# Side-chain chemistry at a nanobody interface with CheX

A protein surface that mixes hydrocarbon with charged and polar groups poses a double problem: a binder must cover the nonpolar parts while compensating any polar group that it deprives of water. The site considered here, on the chemotaxis protein CheX from Micrococcales, is such a surface, with leucine and isoleucine lying among asparagine, serine, glutamate and lysine on helices and adjoining loops. All structures and binding outcomes described here are computed, and none is measured.

The target sequence is: MTNASPIEAEYLDSIVSTVWESLFGEPTVATPASPAPPDSVRAQVDIRGSWSGSVVVSCTRDVASGLTRDLLALPPDLPPAPDEVRDALGEIANIVAGNVKSLLPDHATLGLPEVHQDGSAEPSGPDTVAATYLATAGNLRVAVTTLEDPR

The starting design, a 123-residue nanobody, is: QVQLQESGGGLVQAGGSLRLSCAASGRLFSKMNVGWFRQAPGKEREFVTAISGKGDTTNYADSVKGRFTISRDNAKNTAYLQMNSLKPEDTAVYYCAGLFGIFGISEHDYDYWGQGTQVTVSS

Backbone model:
Amino acid sequence: MTNASPIEAEYLDSIVSTVWESLFGEPTVATPASPAPPDSVRAQVDIRGSWSGSVVVSCTRDVASGLTRDLLALPPDLPPAPDEVRDALGEIANIVAGNVKSLLPDHATLGLPEVHQDGSAEPSGPDTVAATYLATAGNLRVAVTTLEDPR
Amino acid sequence: QVQLQESGGGLVQAGGSLRLSCAASGRLFSKMNVGWFRQAPGKEREFVTAISGKGDTTNYADSVKGRFTISRDNAKNTAYLQMNSLKPEDTAVYYCAGLFGIFGISEHDYDYWGQGTQVTVSS
Repeated sequence: MTNASPIEAEYLDSIVSTVWESLFGEPTVATPASPAPPDSVRAQVDIRGSWSGSVVVSCTRDVASGLTRDLLALPPDLPPAPDEVRDALGEIANIVAGNVKSLLPDHATLGLPEVHQDGSAEPSGPDTVAATYLATAGNLRVAVTTLEDPR
Repeated sequence: QVQLQESGGGLVQAGGSLRLSCAASGRLFSKMNVGWFRQAPGKEREFVTAISGKGDTTNYADSVKGRFTISRDNAKNTAYLQMNSLKPEDTAVYYCAGLFGIFGISEHDYDYWGQGTQVTVSS
């Protein structure tokens, strides 16, 4: 079964901008995708339906901590707990994935967020649409990859 | 993750009023767009109304405009649906639903759902 990507870069930029305005009250600036740095944290949410794919949000540990503090309104001078970072980044990925899902013509479902802080590789392939977004907390990479071999 | 629970359903005579509540867990409620959907027996679930996270944007289905009012109290993590001038055709299970980012009116757009509360309007 062949899946075609439902999304082009301008749609991804619009989704991320909408989500950031909703969650953080701020704009983002889209730039060409940059490789994730070695200390990156990533959150992945799979979408399953007539199209299947993955949404991945990646950023440095420091950016992830900043996003977590902002989302949960935590004190600015205390590091968030590791499980708070996992939950916040997972929720951000889930929200971005939900907005991607809303562009699909048919019903689709979201998998549970998986958060990796160990440097493991993200899904990739020729049908990946990705960009790096500049935000107050720092840079984050968002990628949408079509899964051609459903598991 | 945000969890939603409806309350306030019941039996009411035509022309009467009810107020439904949607209580949310967690710290993200003020960022979440809230929608109300309803499903009558034998029918598909349909959009009723929605309110943005800040409460500054609302949308109403034509069938409920002027009779229903959506509101929210972010300090209490709760959204409300005030239903006035109720009609027998308003009889349904009413669902509270949540969505971040886009402000949608399709049930497909909503990722968080309550269990539903029954509203029955007798003639």

Numbering is sequential along each chain and follows no antibody scheme. Two binder loops meet the target in the starting model. In CDR1, Arg27, Leu28 and Lys31 lie against a set of target leucines. In CDR3, Phe100 rests on nonpolar side chains, while Ile102, His108, Asp109, Asp111 and Tyr112 meet polar ones. Each variant is built from, and compared with, the working design, meaning the best design up to that point.

## Ile102Gly

According to the structural model, Ile102Gly in CDR3 decreases binding. The isoleucine lies against target Asn99 and hydrogen-bonds to it through the backbone, whereas glycine only grazes target Thr18 and Asn99. Glycine has the backbone groups needed for that bond, so its loss suggests that the side chain helps hold the loop in position. Ile102 is retained.

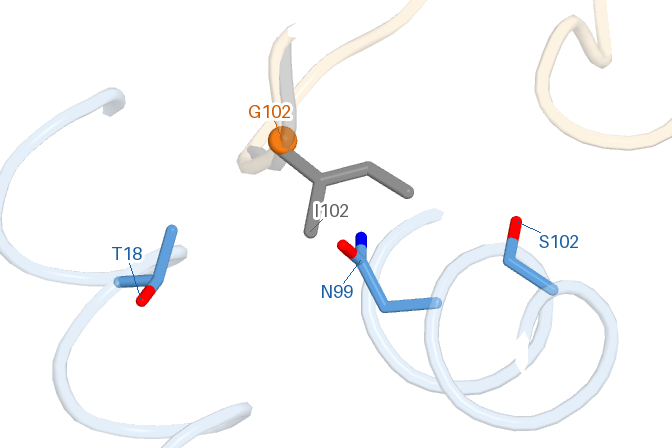
Ile102Gly is shown with the old side chain in gray, the new residue in orange and target Thr18, Asn99 and Ser102 in blue. In every panel, a dashed line is a polar contact in that particular model; the text counts only contacts that most of the models share.

## Leu28Phe

For predicted binding, Leu28Phe in CDR1 is very harmful. Leucine fits against target Leu71 and Glu91, but with phenylalanine the binder cannot be placed reliably. Both side chains are hydrophobic, so the difficulty is probably the size and shape of the rigid ring. The replacement is discarded.

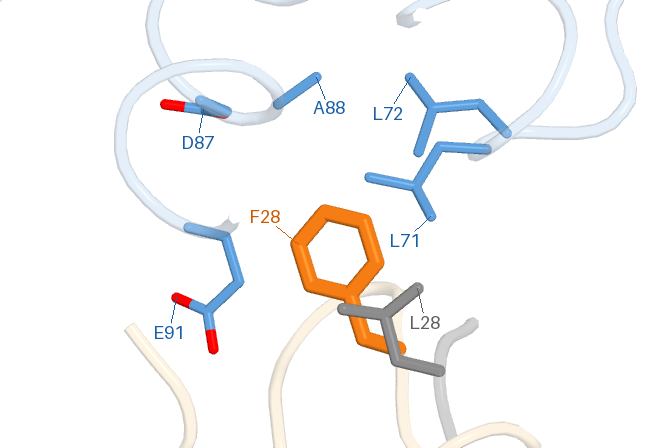
Leu28Phe is shown near target Leu71, Leu72 and Glu91.

## Phe100Ile

Variant Phe100Ile, altered in CDR3, is modelled as a binder roughly equivalent to the working design. Isoleucine preserves both the packing against target Leu23 and Ile95 and the backbone hydrogen bond to target Asn99. This patch apparently accepts aliphatic and aromatic hydrocarbon alike. With no clear gain, the working design keeps phenylalanine.

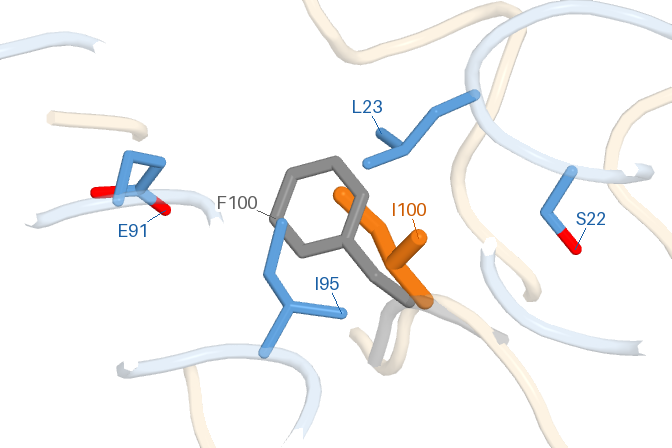
Phe100Ile is shown with target Ser22, Leu23, Glu91 and Ile95.

## Gly101Thr

The Gly101Thr variant is predicted to engage the target far less strongly than the working design does. This CDR3 glycine only brushes target Thr18, Ser22 and Asn99, yet threonine leaves the complex without a dependable arrangement. There may be no room for a branched side chain, or the loop may need a backbone conformation that favors glycine. Gly101 stays.

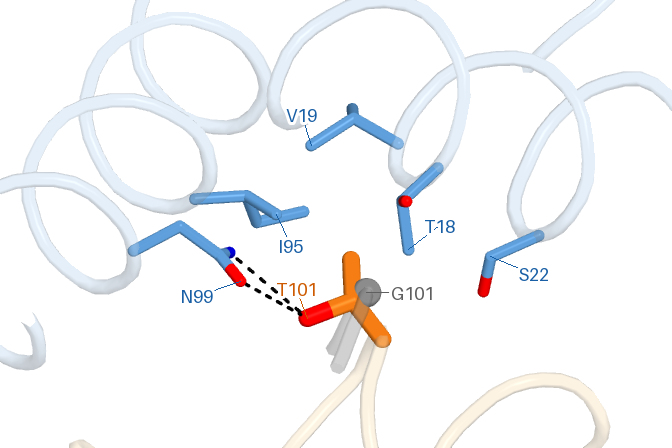
Gly101Thr is shown among target Thr18, Val19, Ser22, Ile95 and Asn99.

## Arg27Asn and Leu28Arg

In the model, Arg27Asn and Leu28Arg together greatly decrease binding. Binder Arg27 normally lies against target Leu72 and hydrogen-bonds to its backbone, while binder Leu28 covers target Leu71. The variant has no trustworthy pose. Shortening one CDR1 side chain and putting a charge on its nonpolar neighbor could each be costly, but their effects cannot be separated, and neither is kept.

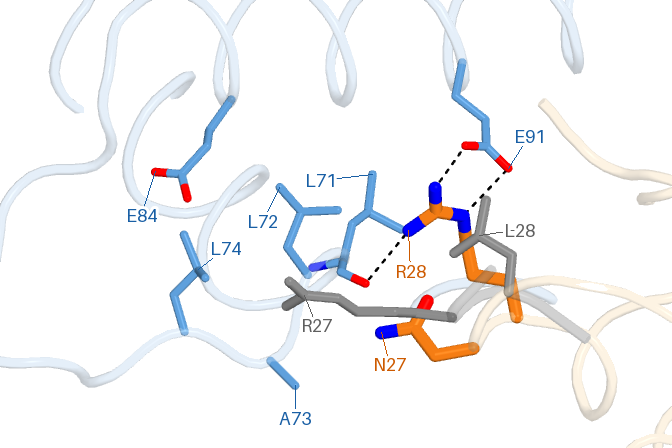
Arg27Asn and Leu28Arg are shown near target Leu71, Leu72, Ala73 and Glu91.

## Leu28Thr

For computed binding, Leu28Thr is strongly detrimental. Threonine still reaches target Leu71 but gives up the packing against target Glu91. Being shorter and more polar, it probably fills the space poorly. Since the larger phenylalanine also fares badly, the position seems to need something close to the shape of leucine, which remains in place.

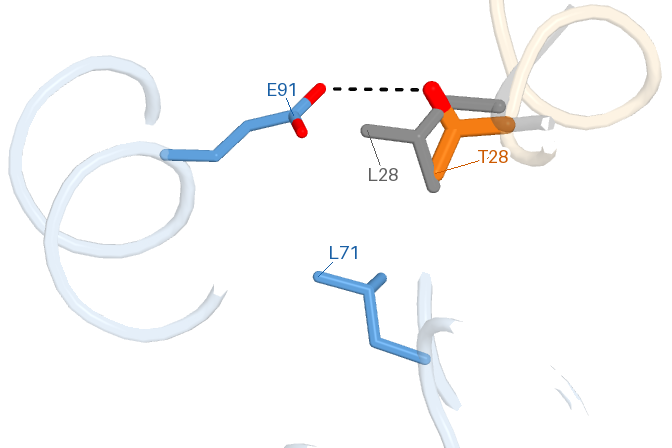
Leu28Thr is shown with target Leu71 and Glu91.

## Lys31Asn

Variant Lys31Asn behaves in prediction as a severely compromised binder. This CDR1 lysine rests against target Leu23 and donates a hydrogen bond to its backbone, a dual role suited to a long hydrocarbon chain ending in an amine. Asparagine can also donate hydrogen bonds but may lack the reach, although the variant gives no reliable structure in which to check this. Lysine is kept.

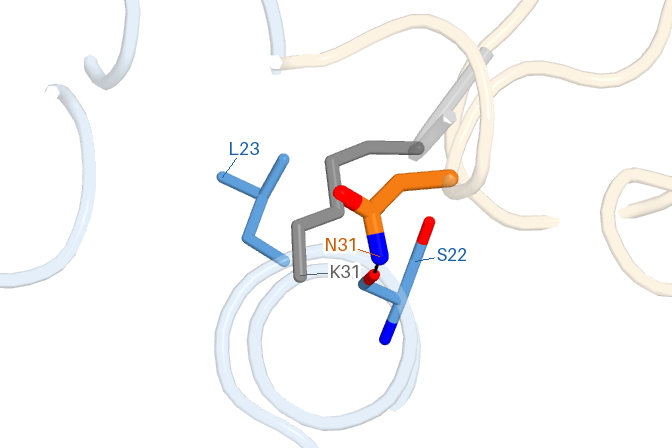
Lys31Asn is shown beside target Ser22 and Leu23.

## Lys31Tyr and Ile102Thr

The variant combining Lys31Tyr and Ile102Thr is expected to engage the target much more weakly than the working design does. The original residues contact target Leu23 and Asn99, respectively, and with both replaced the placement of the binder becomes uncertain. Because CDR1 and CDR3 change at once, this result alone assigns responsibility to neither. Both replacements are dropped.

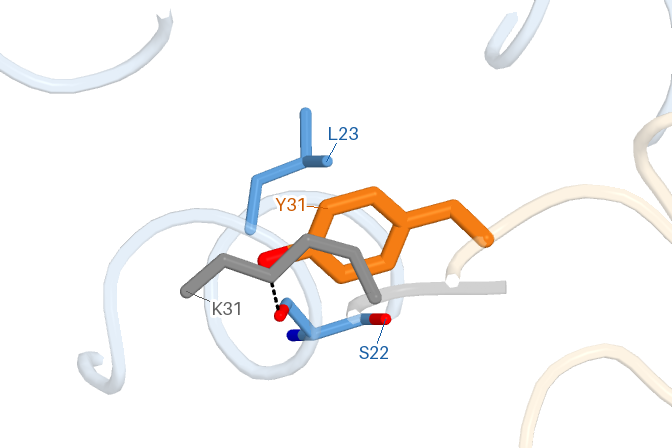
The Lys31Tyr replacement of this pair is shown with target Ser22 and Leu23.

## Asp111Tyr

According to the model, Asp111Tyr in CDR3 sharply decreases binding. Aspartate forms a salt bridge with target Lys101, whereas the tyrosine variant finds no convincing position on the target. The lost charge pairing and the bulk of the phenol ring are both possible causes, and this variant does not distinguish them. The working design is unchanged.

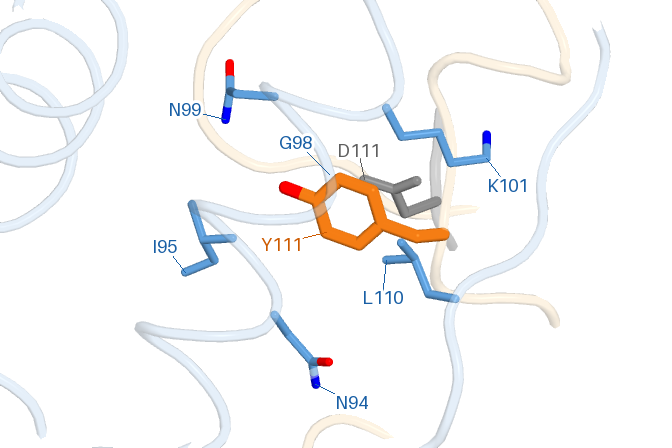
Asp111Tyr is shown near target Asn94, Ile95, Gly98 and Lys101.

## Lys31Tyr alone

For predicted binding, Lys31Tyr by itself is very harmful. No well-defined complex emerges, perhaps because a rigid ring cannot follow the path that lysine takes to the backbone of target Leu23. This replacement is enough to account for the loss seen when it is paired with Ile102Thr, whose own effect remains unknown. Lys31 stays.

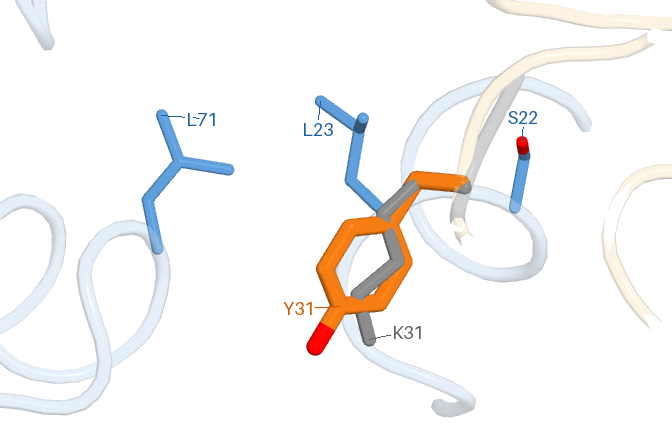
The Lys31Tyr variant is laid onto the earlier design's pose, beside target Ser22, Leu23 and Leu71.

## Ile102Leu and Tyr112Lys

The variant carrying Ile102Leu and Tyr112Lys, both in CDR3, is modelled as a much poorer binder. The first replacement alters the branching of the side chain against target Asn99. The second exchanges a tyrosine that hydrogen-bonds to target Glu91 and Asn94 for a flexible cation. Lysine could in principle pair with the glutamate, but no reliable pose supports this. The loss cannot be apportioned, and neither replacement is adopted.

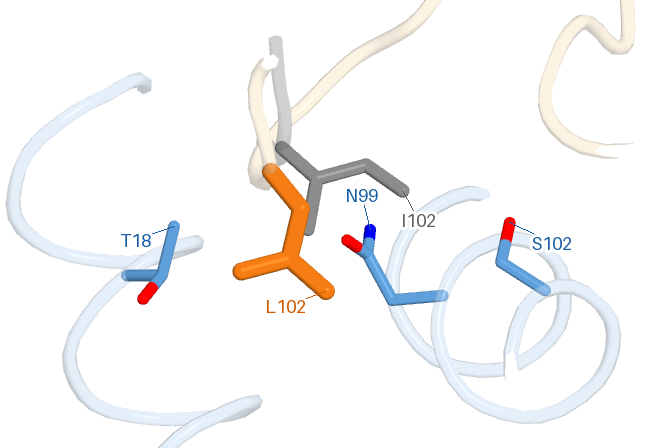
The Ile102Leu replacement of this pair is shown with target Thr18, Asn99 and Ser102.

## Phe100Ile and His108Asn

The variant with Phe100Ile and His108Asn is predicted to engage the target more strongly than the working design does. Binder Ile100 again reproduces the contacts of phenylalanine. Further along CDR3, Asn108 keeps the backbone hydrogen bond to target Lys101 and the hydrogen bond to target His107, but loses histidine's packing on that residue and its bond to the backbone of target Lys101.

Since Phe100Ile alone is about neutral, the gain probably involves His108Asn, either by itself or in combination. A small amide may suit the target loop better than a ring, though the contacts do not explain the improvement. Both replacements enter the working design.

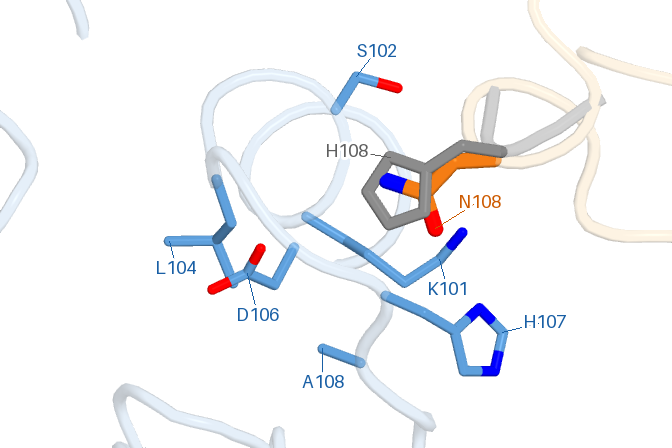
His108Asn is shown near target Lys101, Ser102, Leu104, Asp106 and His107.

## Asp109Tyr

The structural model indicates that Asp109Tyr in CDR3 decreases binding. Aspartate hydrogen-bonds to target Ser102, while tyrosine merely leans against it. A serine offers little nonpolar surface to a ring, so the new packing probably fails to repay the lost bond. Asp109 is retained.

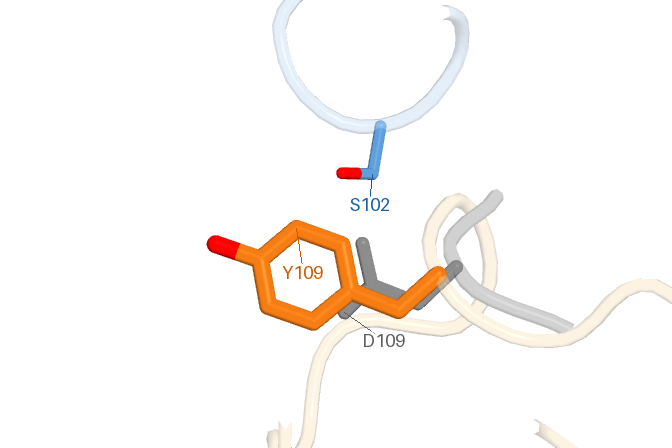
Asp109Tyr is shown beside target Ser102.

## Lys31Val

For modelled binding, Lys31Val is highly damaging. Valine touches target Ser22 in place of lysine's contacts with target Leu23, and binder Arg27 also loses its hydrogen bond to the backbone of target Leu72. The effect thus spreads along CDR1, suggesting that lysine helps seat the loop as a whole. The replacement is rejected.

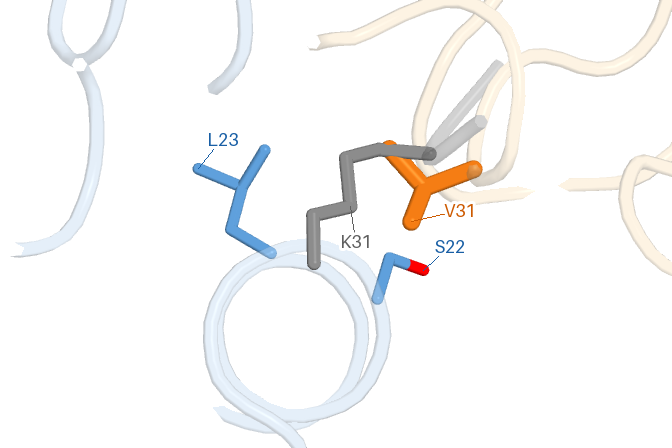
Lys31Val is shown with target Ser22 and Leu23.

## Lys31Tyr in the Ile100 and Asn108 background

Variant Lys31Tyr, made on the updated working design, again behaves in prediction as a badly compromised binder. Lysine's contacts with target Leu23 give way to an uncertain pose, so the changes in CDR3 apparently do not relax the requirement in CDR1. Lysine remains.

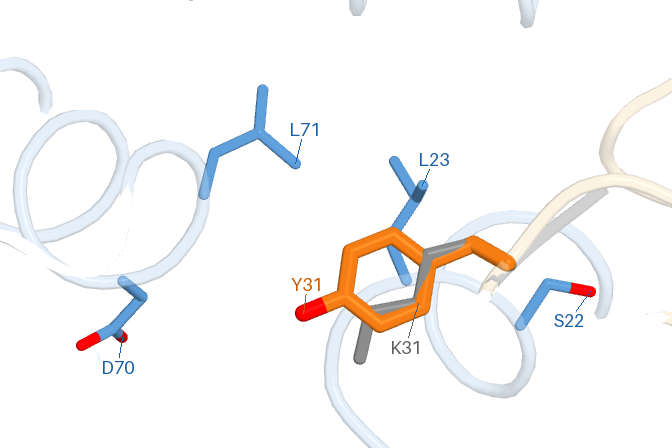
Lys31Tyr is shown near target Ser22, Leu23, Asp70 and Leu71.

## Asp111Leu

The Asp111Leu variant is computed to engage the target more strongly than the working design does. Leucine surrenders the salt bridge with target Lys101 and settles against target Asn94 and Ile95. Elsewhere, binder Arg27 gains packing against target Ala73, and binder Tyr112 packs against target Glu91 as binder Leu28 ceases to.

The salt bridge is therefore dispensable in the model, perhaps because it barely repays the cost of removing water from the charges. Tyrosine also removes the charge here, so its poor result more likely reflects its size or shape. Leu111 is carried forward.

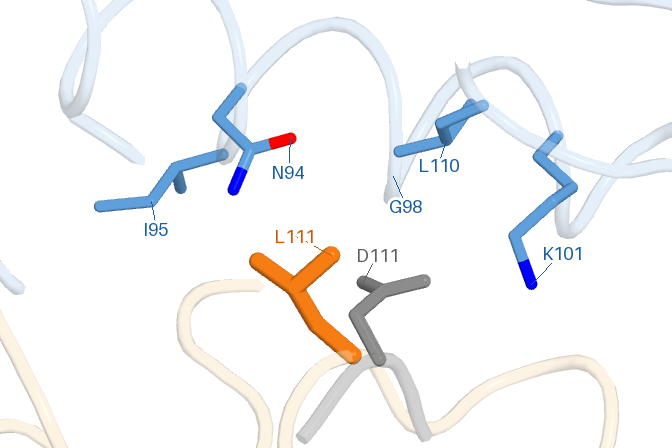
Asp111Leu is shown among target Asn94, Ile95, Gly98, Lys101 and Leu110.

## Leu99Asn

According to the model, Leu99Asn near the start of the binder's CDR3 increases binding. Neither side chain makes a persistent contact with the target. Binder Ile102 recovers the packing against target Asn99 seen in the starting design, while binder Asn108 loses its hydrogen bond to target His107. An indirect effect on loop conformation is plausible, but the contacts do not establish a cause. The replacement joins the working design.

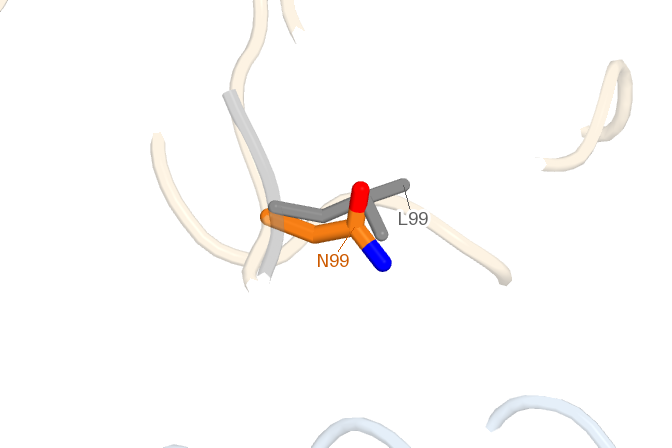
Leu99Asn is shown in the binder, with no target residue close enough to be drawn.

## Tyr112Asp

For predicted binding, Tyr112Asp is harmful. Tyrosine both packs against and hydrogen-bonds to target Glu91, whereas aspartate holds no lasting contact, probably because it is short and repelled by the glutamate. Binder Asp109 also loses its bond to target Ser102, and binder Leu111 trades target Ile95 for target Leu110, suggesting that this stretch of CDR3 shifts. Tyr112 is kept.

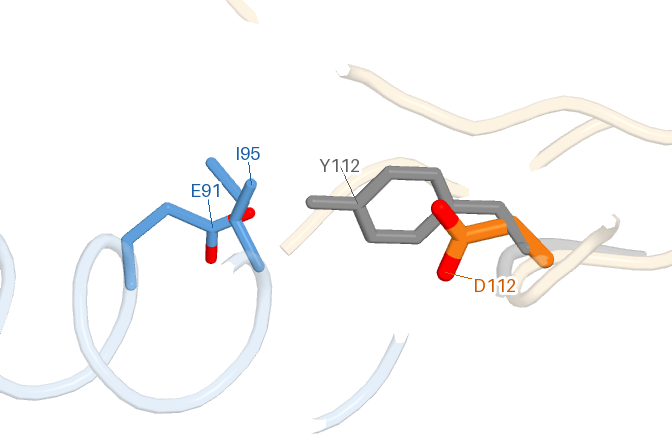
Tyr112Asp is shown with target Glu91 and Ile95.

## The resulting design

The best design overall carries Leu99Asn, Phe100Ile, His108Asn and Asp111Leu. It is predicted to bind far better than the starting design, and its interface is modelled with confidence.

Its sequence is: QVQLQESGGGLVQAGGSLRLSCAASGRLFSKMNVGWFRQAPGKEREFVTAISGKGDTTNYADSVKGRFTISRDNAKNTAYLQMNSLKPEDTAVYYCAGNIGIFGISENDYLYWGQGTQVTVSS

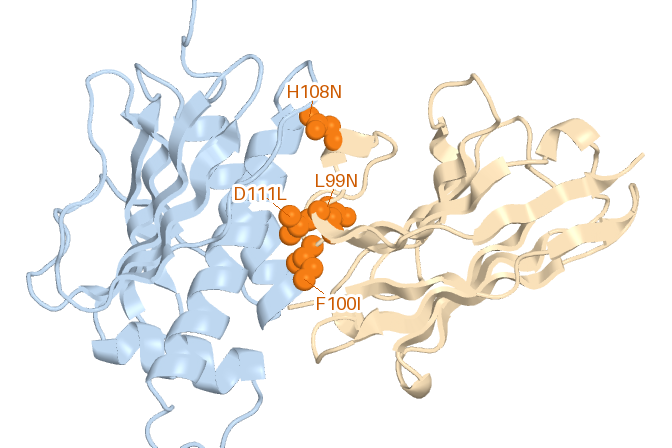
The whole final complex is shown with the target in pale blue, the binder in pale orange and the side chains that differ from the start as orange spheres.

## What CheX asks of a binder

In CDR1, the predictions favor long hydrogen-bond donors around a medium-sized aliphatic residue. Binder Arg27 and Lys31 lie against target Leu72 and Leu23, respectively, and bond to their backbones, while binder Leu28 covers target Leu71. Asparagine, valine and tyrosine are strongly disfavored at position 31, as are phenylalanine and threonine at 28. The case for Arg27 rests on its contacts, since it is never replaced alone.

In CDR3, the predictions favor nonpolar side chains around target Ile95: isoleucine or phenylalanine at binder position 100, and leucine over aspartate or tyrosine at 111. Beside target Asn99, they prefer binder Gly101 to threonine and binder Ile102 to glycine. Asparagine at binder position 99 appears to help indirectly.

The polar part of the site is best served, in these models, by hydrogen-bonding partners. In the final complex, binder Asn108 bonds to the backbone of target Lys101, Leu104 and Asp106, binder Asp109 to target Ser102, the backbone of binder Tyr110 to target Lys101, and binder Tyr112 to target Glu91. The predictions argue against trading the hydrogen bond at binder position 109 for aromatic bulk, and against placing a negative charge at 112, opposite the target's glutamate.